# Designing a nanobody against an MmcQ/YjbR family protein

The target is an MmcQ/YjbR family DNA-binding protein from Alphaproteobacteria: MTTRDLTNKICASLPGSENSDPWKDVGKSADHDGPRHDVWKIGGKMYACVGSKTPGVSVKTDSIETAQMLIDVGLGTKAPYFHRSWVLLNEDVDEDELRHRLIGAYKIIRGKLTKKAQAALPPFEG

The starting nanobody is: QVQLVEYGGGSVQAGGYLRLSCVASGSVSSIRSMGWYRQAPGKERELVASISSSGSTRYADSVKGRFTISRDNAKNTVYLQMNSLKPEDTAVYYCAALPRYSPTSLYWGQGTQVTVSS

Structure prediction before any mutation:
């Protein structure tokens, strides 16, 4: 199972989590075999992204300091095109670490939604 | 859970030195990395130095050659030796620990004040 497949499986299991591919050009070409992205959102806000060409998965962390320390220990690198509180997790992180970071990113973004938006989502117990 | 307690802060004149220590207790085997951050009034908290469980170190450019981070695994303690102190080093210094699995955020100590007067 690839890192993309495992990420998608985990993120799809999270309440109210939605997938999109904003670079997909539906309806402009009969040959839809271009690069694929998997962008995961909660309440319309991104918490994780699997890019088409860069190995690994970009995830939101709670702070610049957390992202930096994850990089320092060799779990990831700077996430290009994201705020410094994001980290690009390496493709070779184990499943437990990947799950932990994806659920953490989801919780961070879900918790930043307005109270009205959170109340409209299915419950999440952690 | 992990608790972090900082020691060794205080006031010194420029050119002086201080040694900070951070003692970790609780589920210390769950710590992947420890480090020192600092925050001056009105500024964002910034990394000063970090050390991984394998001993790999990282330093902010502003402190390289002046500060040294080290650890004593037997005491679950991380040290920051601060030499050639400058007024710009004045800040609250925080110890932080990155857990291996849970939680996803850092553990933080309460902070210790370092004041460097000219």
């Amino acid at each position: 199972m690839t890192t993309r497949d495992l990420t998608n499986k985990i993120c799809a299991s999270l309440p109210g989590s939605e997938n999109s591919d904003p670079w997909k050009d539906v309806g402009k070409s009969a040959d839809h075999d271009g690069p694929r992205h998997d962008v995961w959102k909660i309440g319309g806000k991104m918490y994780a992204c699997v890019g088409s060409k860069t190995p690994g998965v970009s995830v939101k962390t709670d702070s610049i300091e957390t992202a930096q320390m994850l990089i320092d220990v060799g779990l990831g690198t700077k996430a290009p095109y994201f705020h410094r509180s994001w980290v690009l997790l390496n493709e070779d992180v184990d499943e437990d670490e990947l799950r932990h970071r994806l659920i953490g990113a989801y919780k961070i973004i879900r918790g930043k939604l307005t109270k009205k938006a959170q109340a409209a989502l299915p419950p999440f117990e952690g | 859970q992990v608790q972090l307690v900082e020691y060794g802060g205080g006031s010194v004149q420029a050119g002086g030195y201080l040694r900070l220590s951070c003692v970790a207790s609780g589920s210390v085997s769950s710590i992947r990395s420890m480090g020192w951050y600092r925050q001056a009034p009105g500024k964002e908290r910034e990394l000063v130095a970090s050390i991984s469980s394998s001993g790999s170190t990282r330093y902010a450019d502003s402190v390289k050659g002046r500060f040294t981070i080290s650890r004593d695994n037997a005491k679950n303690t991380v040290y920051l030796q601060m030499n050639s102190l400058k007024p710009e080093d004045t800040a609250v210094y925080y110890c932080a620990a990155l857990p291996r699995y849970s939680p996803t955020s850092l553990y933080w100590g309460q902070g210790t004040q370092v004041t460097v007067s000219s």

Numbering runs sequentially along each chain, without an antibody scheme. The site spans two helical stretches of the target, Glu65 to Val73 and Asp96 to Lys107, with nearby loops. All structures and effects described here come from a prediction model and may not reflect real binding. Each design is compared with its parent, the best design so far.

## The three binding loops

What follows from changing Ser50 to Lys, Pro103 to His and Ser105 to Leu? Ser50 grazes the target's Asp72, Ser105 grazes its Asp62 and Thr66, and Pro103 has no stable contact. Predicted binding is weaker. No reliable pose emerges, so any crowding by the larger side chains is conjecture.

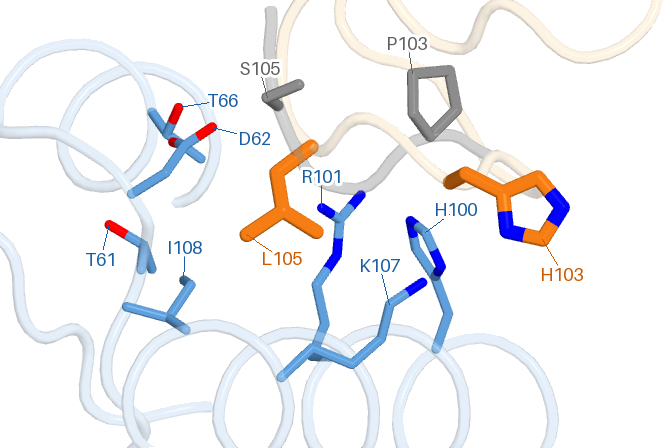
Ser105 to Leu and Pro103 to His near Asp62, Thr66 and His100, with old side chains gray, new ones orange and target residues blue. Only one of the repeated predictions is pictured each time, with dashes for its possible hydrogen bonds; only those that persist from model to model count as bonds in the text.

How about Ser33 to Val, Ala96 to Ile and Thr104 to Ser? The old residues lightly touch the target's Val73, Met69 and the region around Asp62 and Arg101, respectively. Predicted binding is essentially unchanged. Val33 packs against the target's Val73 and the binder's Ser102 gains a backbone hydrogen bond to its His100, without evident net benefit.

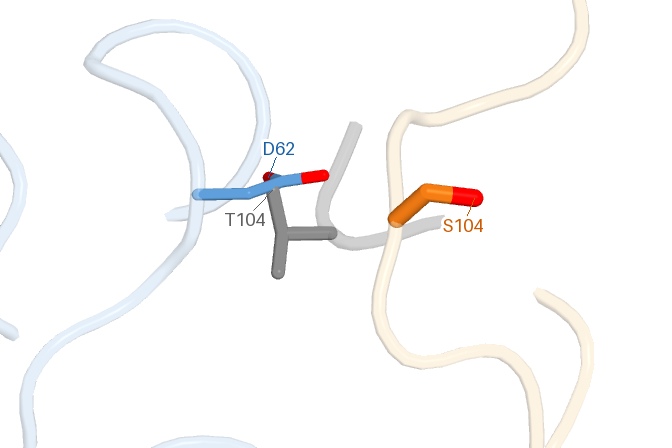
Thr104 to Ser beside the target's Asp62, with the old binder overlaid on the new pose.

Suppose Arg32 goes to Leu, Pro103 to Tyr and Ser105 to Gly: what then? Arg32 lies against the target's Leu75 and forms a salt bridge with its Glu97, while the other two touch little. The combination is expected to enhance affinity greatly and becomes the parent. Leu32 meets the target's Val73, Tyr103 rests on its His100 and Ile103, and Gly105 makes a backbone hydrogen bond to its Asp62. The binder's Pro99 and Tyr101 also gain contacts. Better seating of CDR3 may outweigh the lost salt bridge, though no single mutation can be credited.

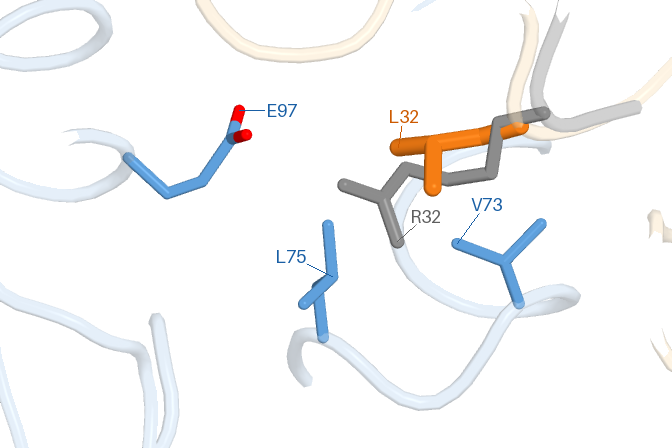
Arg32 to Leu near the target's Val73, Leu75 and Glu97.

## CDR3 and the neighboring loops

Does Pro99 to Leu matter, when the proline makes a backbone hydrogen bond to the target's Arg101? Predicted binding is improved, and Leu99 is carried forward. The same bond persists, so contacts do not explain the gain. Releasing proline's constraint may let the loop settle better.

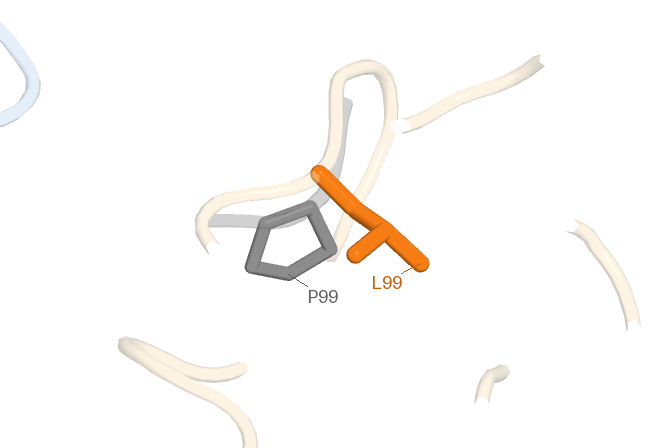
Pro99 to Leu, with no target residue close enough to draw.

What of Met34 to Leu, Arg58 to Ser and Thr104 to Arg? Met34 brushes the target's Met69, Arg58 lies on its Gln68 and pairs with its Asp72, and Thr104 has a backbone hydrogen bond to its Arg101. Predicted binding is about the same, and the parent stays. Leu34 loses contact, Ser58 only skims Asp72, and Arg104 keeps the backbone bond. The salt bridge seems dispensable, unless another mutation compensates.

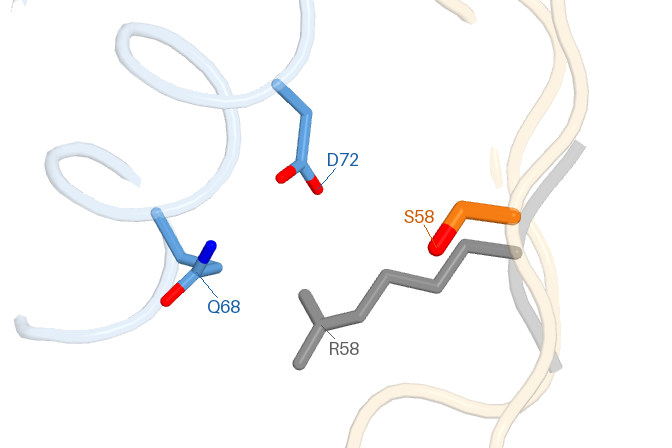
Arg58 to Ser beside the target's Gln68 and Asp72.

Where do Ser52 to Trp, Leu99 to Gln and Tyr103 to Thr lead? Ser52 grazes the target's Val73, Leu99 bonds to its Arg101, and Tyr103 covers its His100 and Ile103. They are predicted to impair binding severely. With no dependable pose, added bulk at 52 and loss of the ring at 103 are only possible causes.

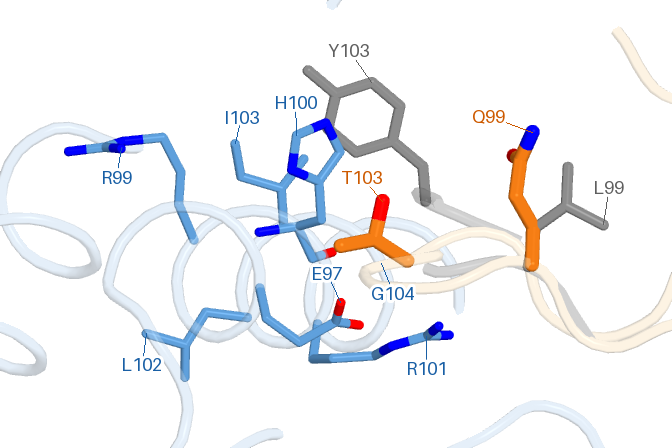
Tyr103 to Thr and Leu99 to Gln near the target's His100, Arg101 and Ile103, overlaid on the parent's pose.

## Around the target's Met69 and Val73

What happens with Leu32 to Ser, Ser33 to Ile and Arg58 to Tyr? Leu32 packs on the target's Val73, Ser33 skims its Met69 and Val73, and Arg58 holds its Gln68 and Asp72. Predicted binding is much weaker. Ser32 hydrogen-bonds to the target's Arg101, and Ile33 and Tyr58 both meet Val73. The pose shifts, however, and the binder's Tyr37 trades the target's Glu65 for Asp72. The new contacts apparently cost the original fit.

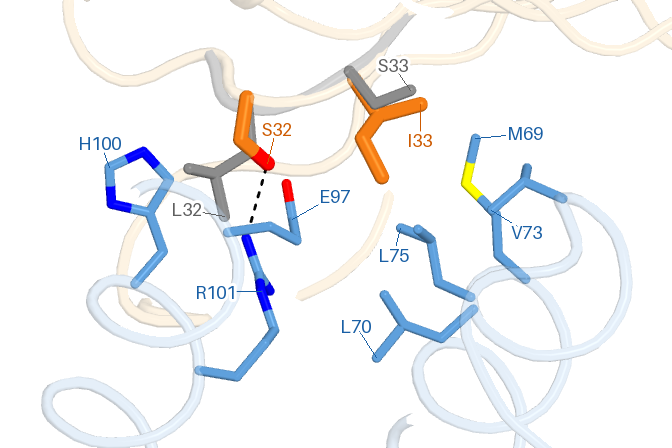
Ser33 to Ile and Leu32 to Ser near the target's Val73 and Arg101, with the old binder overlaid on the new pose.

And with Arg58 to Ile, Leu98 to Phe and Ser102 to Thr? Arg58 pairs with the target's Asp72, Leu98 nestles against its Met69, Leu70 and Val73, and Ser102 brushes its His100 and Arg101. This design is far inferior by the score. Ile58 and Thr102 make only glancing contact, while Phe98 leaves Leu70 and reaches the target's Leu75. The binder moves, perhaps because the ring fits this hydrophobic patch poorly.

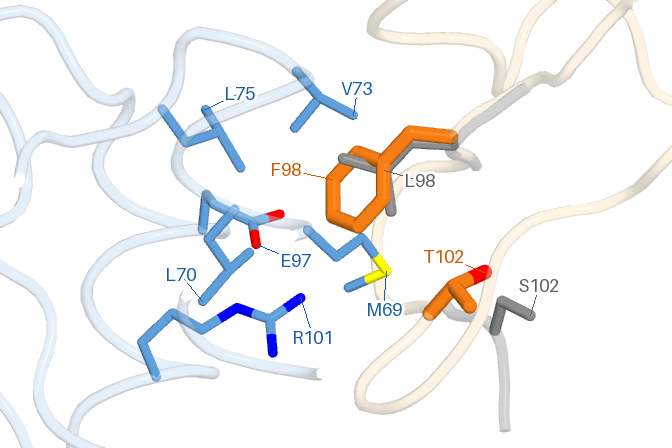
Leu98 to Phe and Ser102 to Thr near the target's Met69, Leu70 and Leu75, with the old binder overlaid on the new pose.

How do Leu32 to Val, Ser33 to Met and Ser52 to Leu fare? All three old residues touch the target's Val73, the serines only lightly. They are expected to reduce affinity sharply. In a shifted pose, Val32 meets the target's His100, Met33 its Met69 and Val73, and Leu52 its Leu75. The binder's Arg58 loses its salt bridge and its Leu98 leaves Met69. Extra bulk at 33 and 52 may displace the loops.

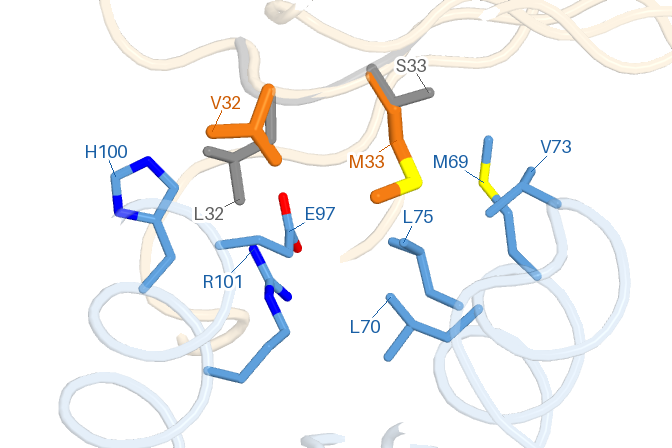
Ser33 to Met and Leu32 to Val near the target's Met69, Val73 and His100, with the old binder overlaid on the new pose.

## Around the target's His100 and Arg101

What comes of Leu32 to Tyr, Arg100 to Lys and Tyr103 to Pro? Leu32 sits on the target's Val73, Arg100 skims its Glu97 and Arg101, and Tyr103 lies on its His100 and Ile103. Predicted binding is greatly reduced. The new residues keep those partners, and Tyr32 adds the target's Leu75, so contacts do not account for the drop. Proline's smaller surface and rigidity could contribute.

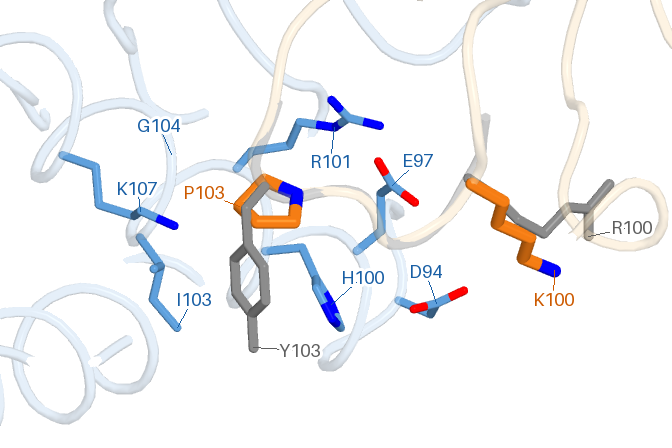
Tyr103 to Pro and Arg100 to Lys near the target's Glu97, His100 and Ile103.

What does Tyr103 to Phe do at that same contact with the target's His100 and Ile103? Predicted binding is unchanged, and the parent keeps tyrosine. Phe103 packs against both residues, suggesting that the ring suffices without the hydroxyl.

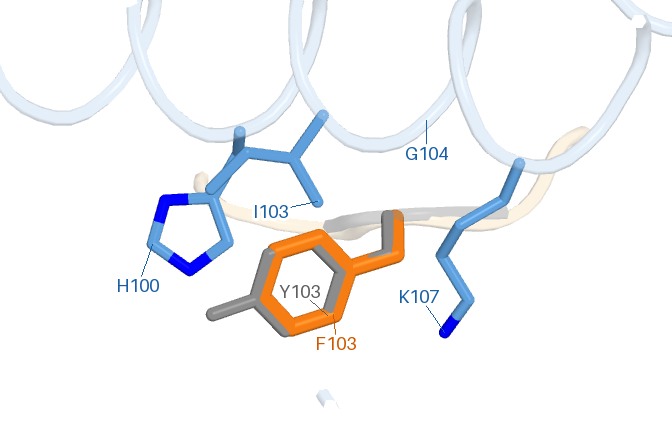
Tyr103 to Phe beside the target's His100 and Ile103.

## CDR1, CDR2 and CDR3 across both helices

What is the effect of Ser33 to Gly, Met34 to Thr and Thr104 to Lys? The first two graze the target's Met69, Ser33 also its Val73, and Thr104 bonds through the backbone to its Arg101. Predicted binding is stronger, and this becomes the parent. Those contacts persist, while the binder's Ser50, Ser52 and Arg58 now pack on the target's Met69, Val73 and Asp72, respectively. Its Tyr37 and Leu98 give up some packing. Smaller CDR1 residues may let CDR2 approach, but the mutations are not tested separately.

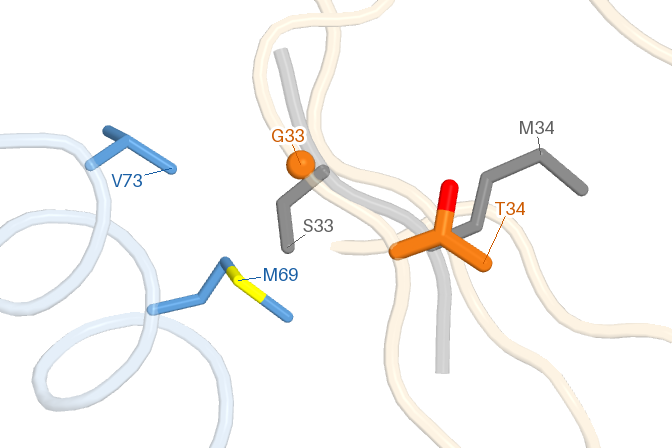
Ser33 to Gly and Met34 to Thr near the target's Met69 and Val73.

Does Tyr101 to Asn make a difference? The tyrosine hydrogen-bonds to the target's Asp94, packs there and along Asp96, Glu97 and His100, and has backbone bonds to the last two. Predicted binding holds steady, and the parent is retained. Asn101 loses Asp94 but keeps the backbone bonds and adds a bond to Glu97's backbone, which may compensate.

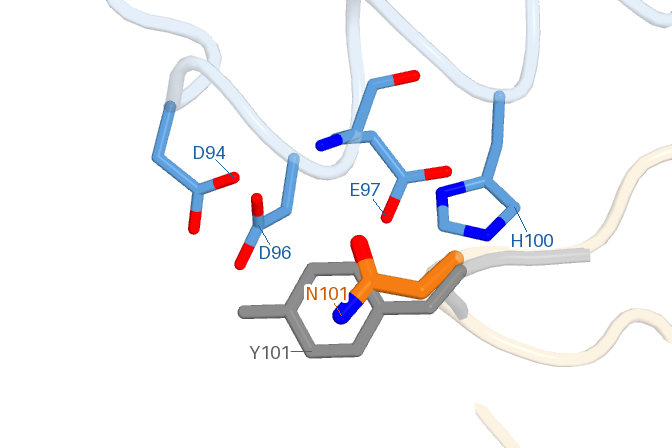
Tyr101 to Asn near the target's Asp94, Asp96, Glu97 and His100.

What about Gly33 to Val, Arg58 to Tyr and Leu98 to Val? Gly33 skims the target's Met69 and Val73, Arg58 engages its Gln68 and Asp72, and Leu98 lies on its Met69 and Leu70. The set is predicted to impair binding markedly. Val98 keeps its partners and Val33 packs on Met69 and Val73, but Tyr58 disengages and the binder's Ser50 and Ser52 lose their packing. Val33 may hold CDR2 away, although an earlier design tolerates it.

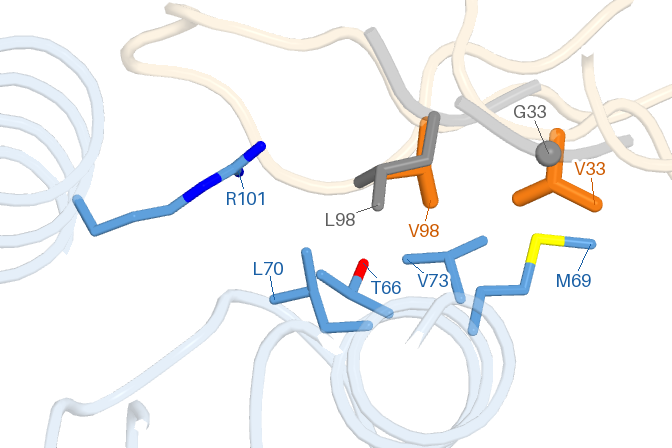
Leu98 to Val and Gly33 to Val near the target's Met69, Leu70 and Val73.

How does the interface respond to Ser52 to Val, Arg100 to Asp and Lys104 to Trp? Ser52 rests on the target's Val73, Arg100 brushes its Glu97 and Arg101, and Lys104 bonds to Arg101 through the backbone. Predicted binding is far weaker. Val52 stays on Val73, Asp100 meets the target's His100, and Trp104 exchanges the bond for packing on its Gly104, Lys107 and Ile108. The pose shifts, possibly to accommodate the large ring.

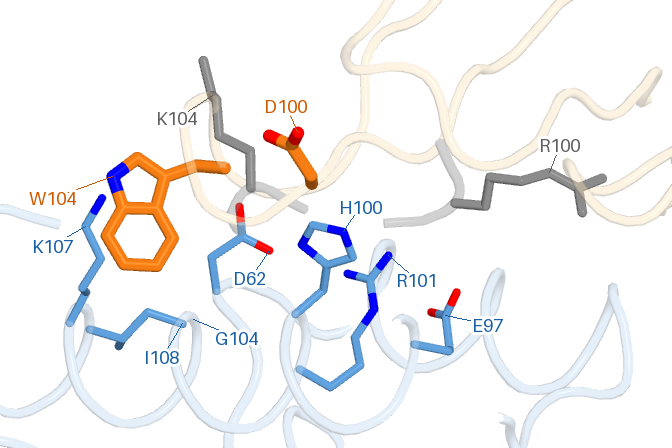
Lys104 to Trp and Arg100 to Asp near the target's His100, Arg101 and Lys107.

What results from Leu98 to Glu, Tyr101 to Phe and Gly105 to Ser? Leu98 covers the target's Met69 and Leu70, Tyr101 runs from its Asp94 to His100, and Gly105 grazes its Asp62 and Thr66. A large reduction in affinity is expected. No credible pose forms, though a charge against the hydrophobic patch is a plausible cause.

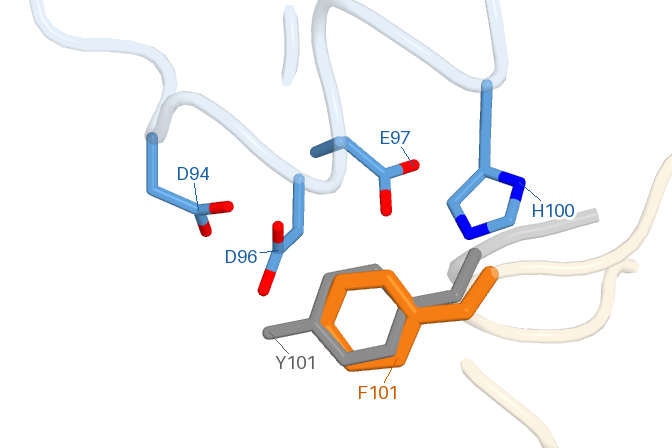
Tyr101 to Phe near the target's Asp94, Asp96, Glu97 and His100.

## What the target asks of a binder

The best design carries Leu32, Gly33, Thr34, Leu99, Tyr103, Lys104 and Gly105. Its interface is confidently modelled, and its predicted binding is much stronger than at the start.

Its sequence is: QVQLVEYGGGSVQAGGYLRLSCVASGSVSSILGTGWYRQAPGKERELVASISSSGSTRYADSVKGRFTISRDNAKNTVYLQMNSLKPEDTAVYYCAALLRYSYKGLYWGQGTQVTVSS

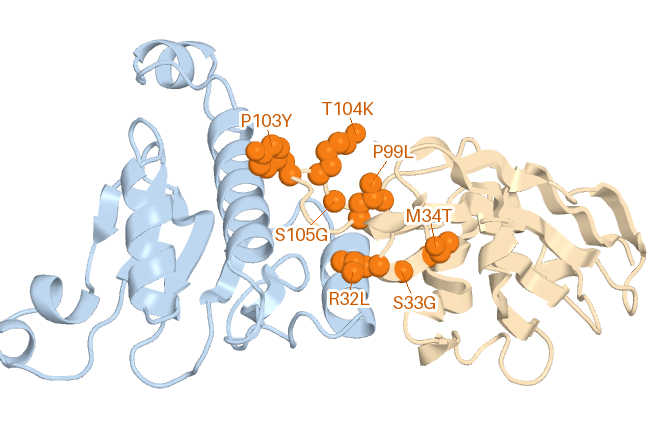
The final complex, with the target pale blue, the binder pale orange and side chains that differ from the start as orange spheres.

On the target's first helical stretch, the predictions favor leucines at binder positions 32, 98 and 106, covering Val73, Leu70 and Met69. Small residues at 33, 50 and 52 seem to permit close approach. The binder's Tyr37, Arg45 and Trp108 surround the target's Glu65, while Arg58 pairs with its Asp72, although a design with Ser58 does about as well.

On the second stretch, they favor backbone hydrogen bonds from binder positions 99, 101, 102 and 104 to the target's Glu97, His100 and Arg101. Leucine is preferred to proline at 99, tyrosine or asparagine serves at 101, and either tyrosine or phenylalanine suits 103.

They disfavor combinations that enlarge 52, replace Leu32 or Leu98, remove the aromatic ring at 103, or put tryptophan at 104. These cautions apply to groups of mutations, and several of those groups gain local contacts while displacing the binder as a whole.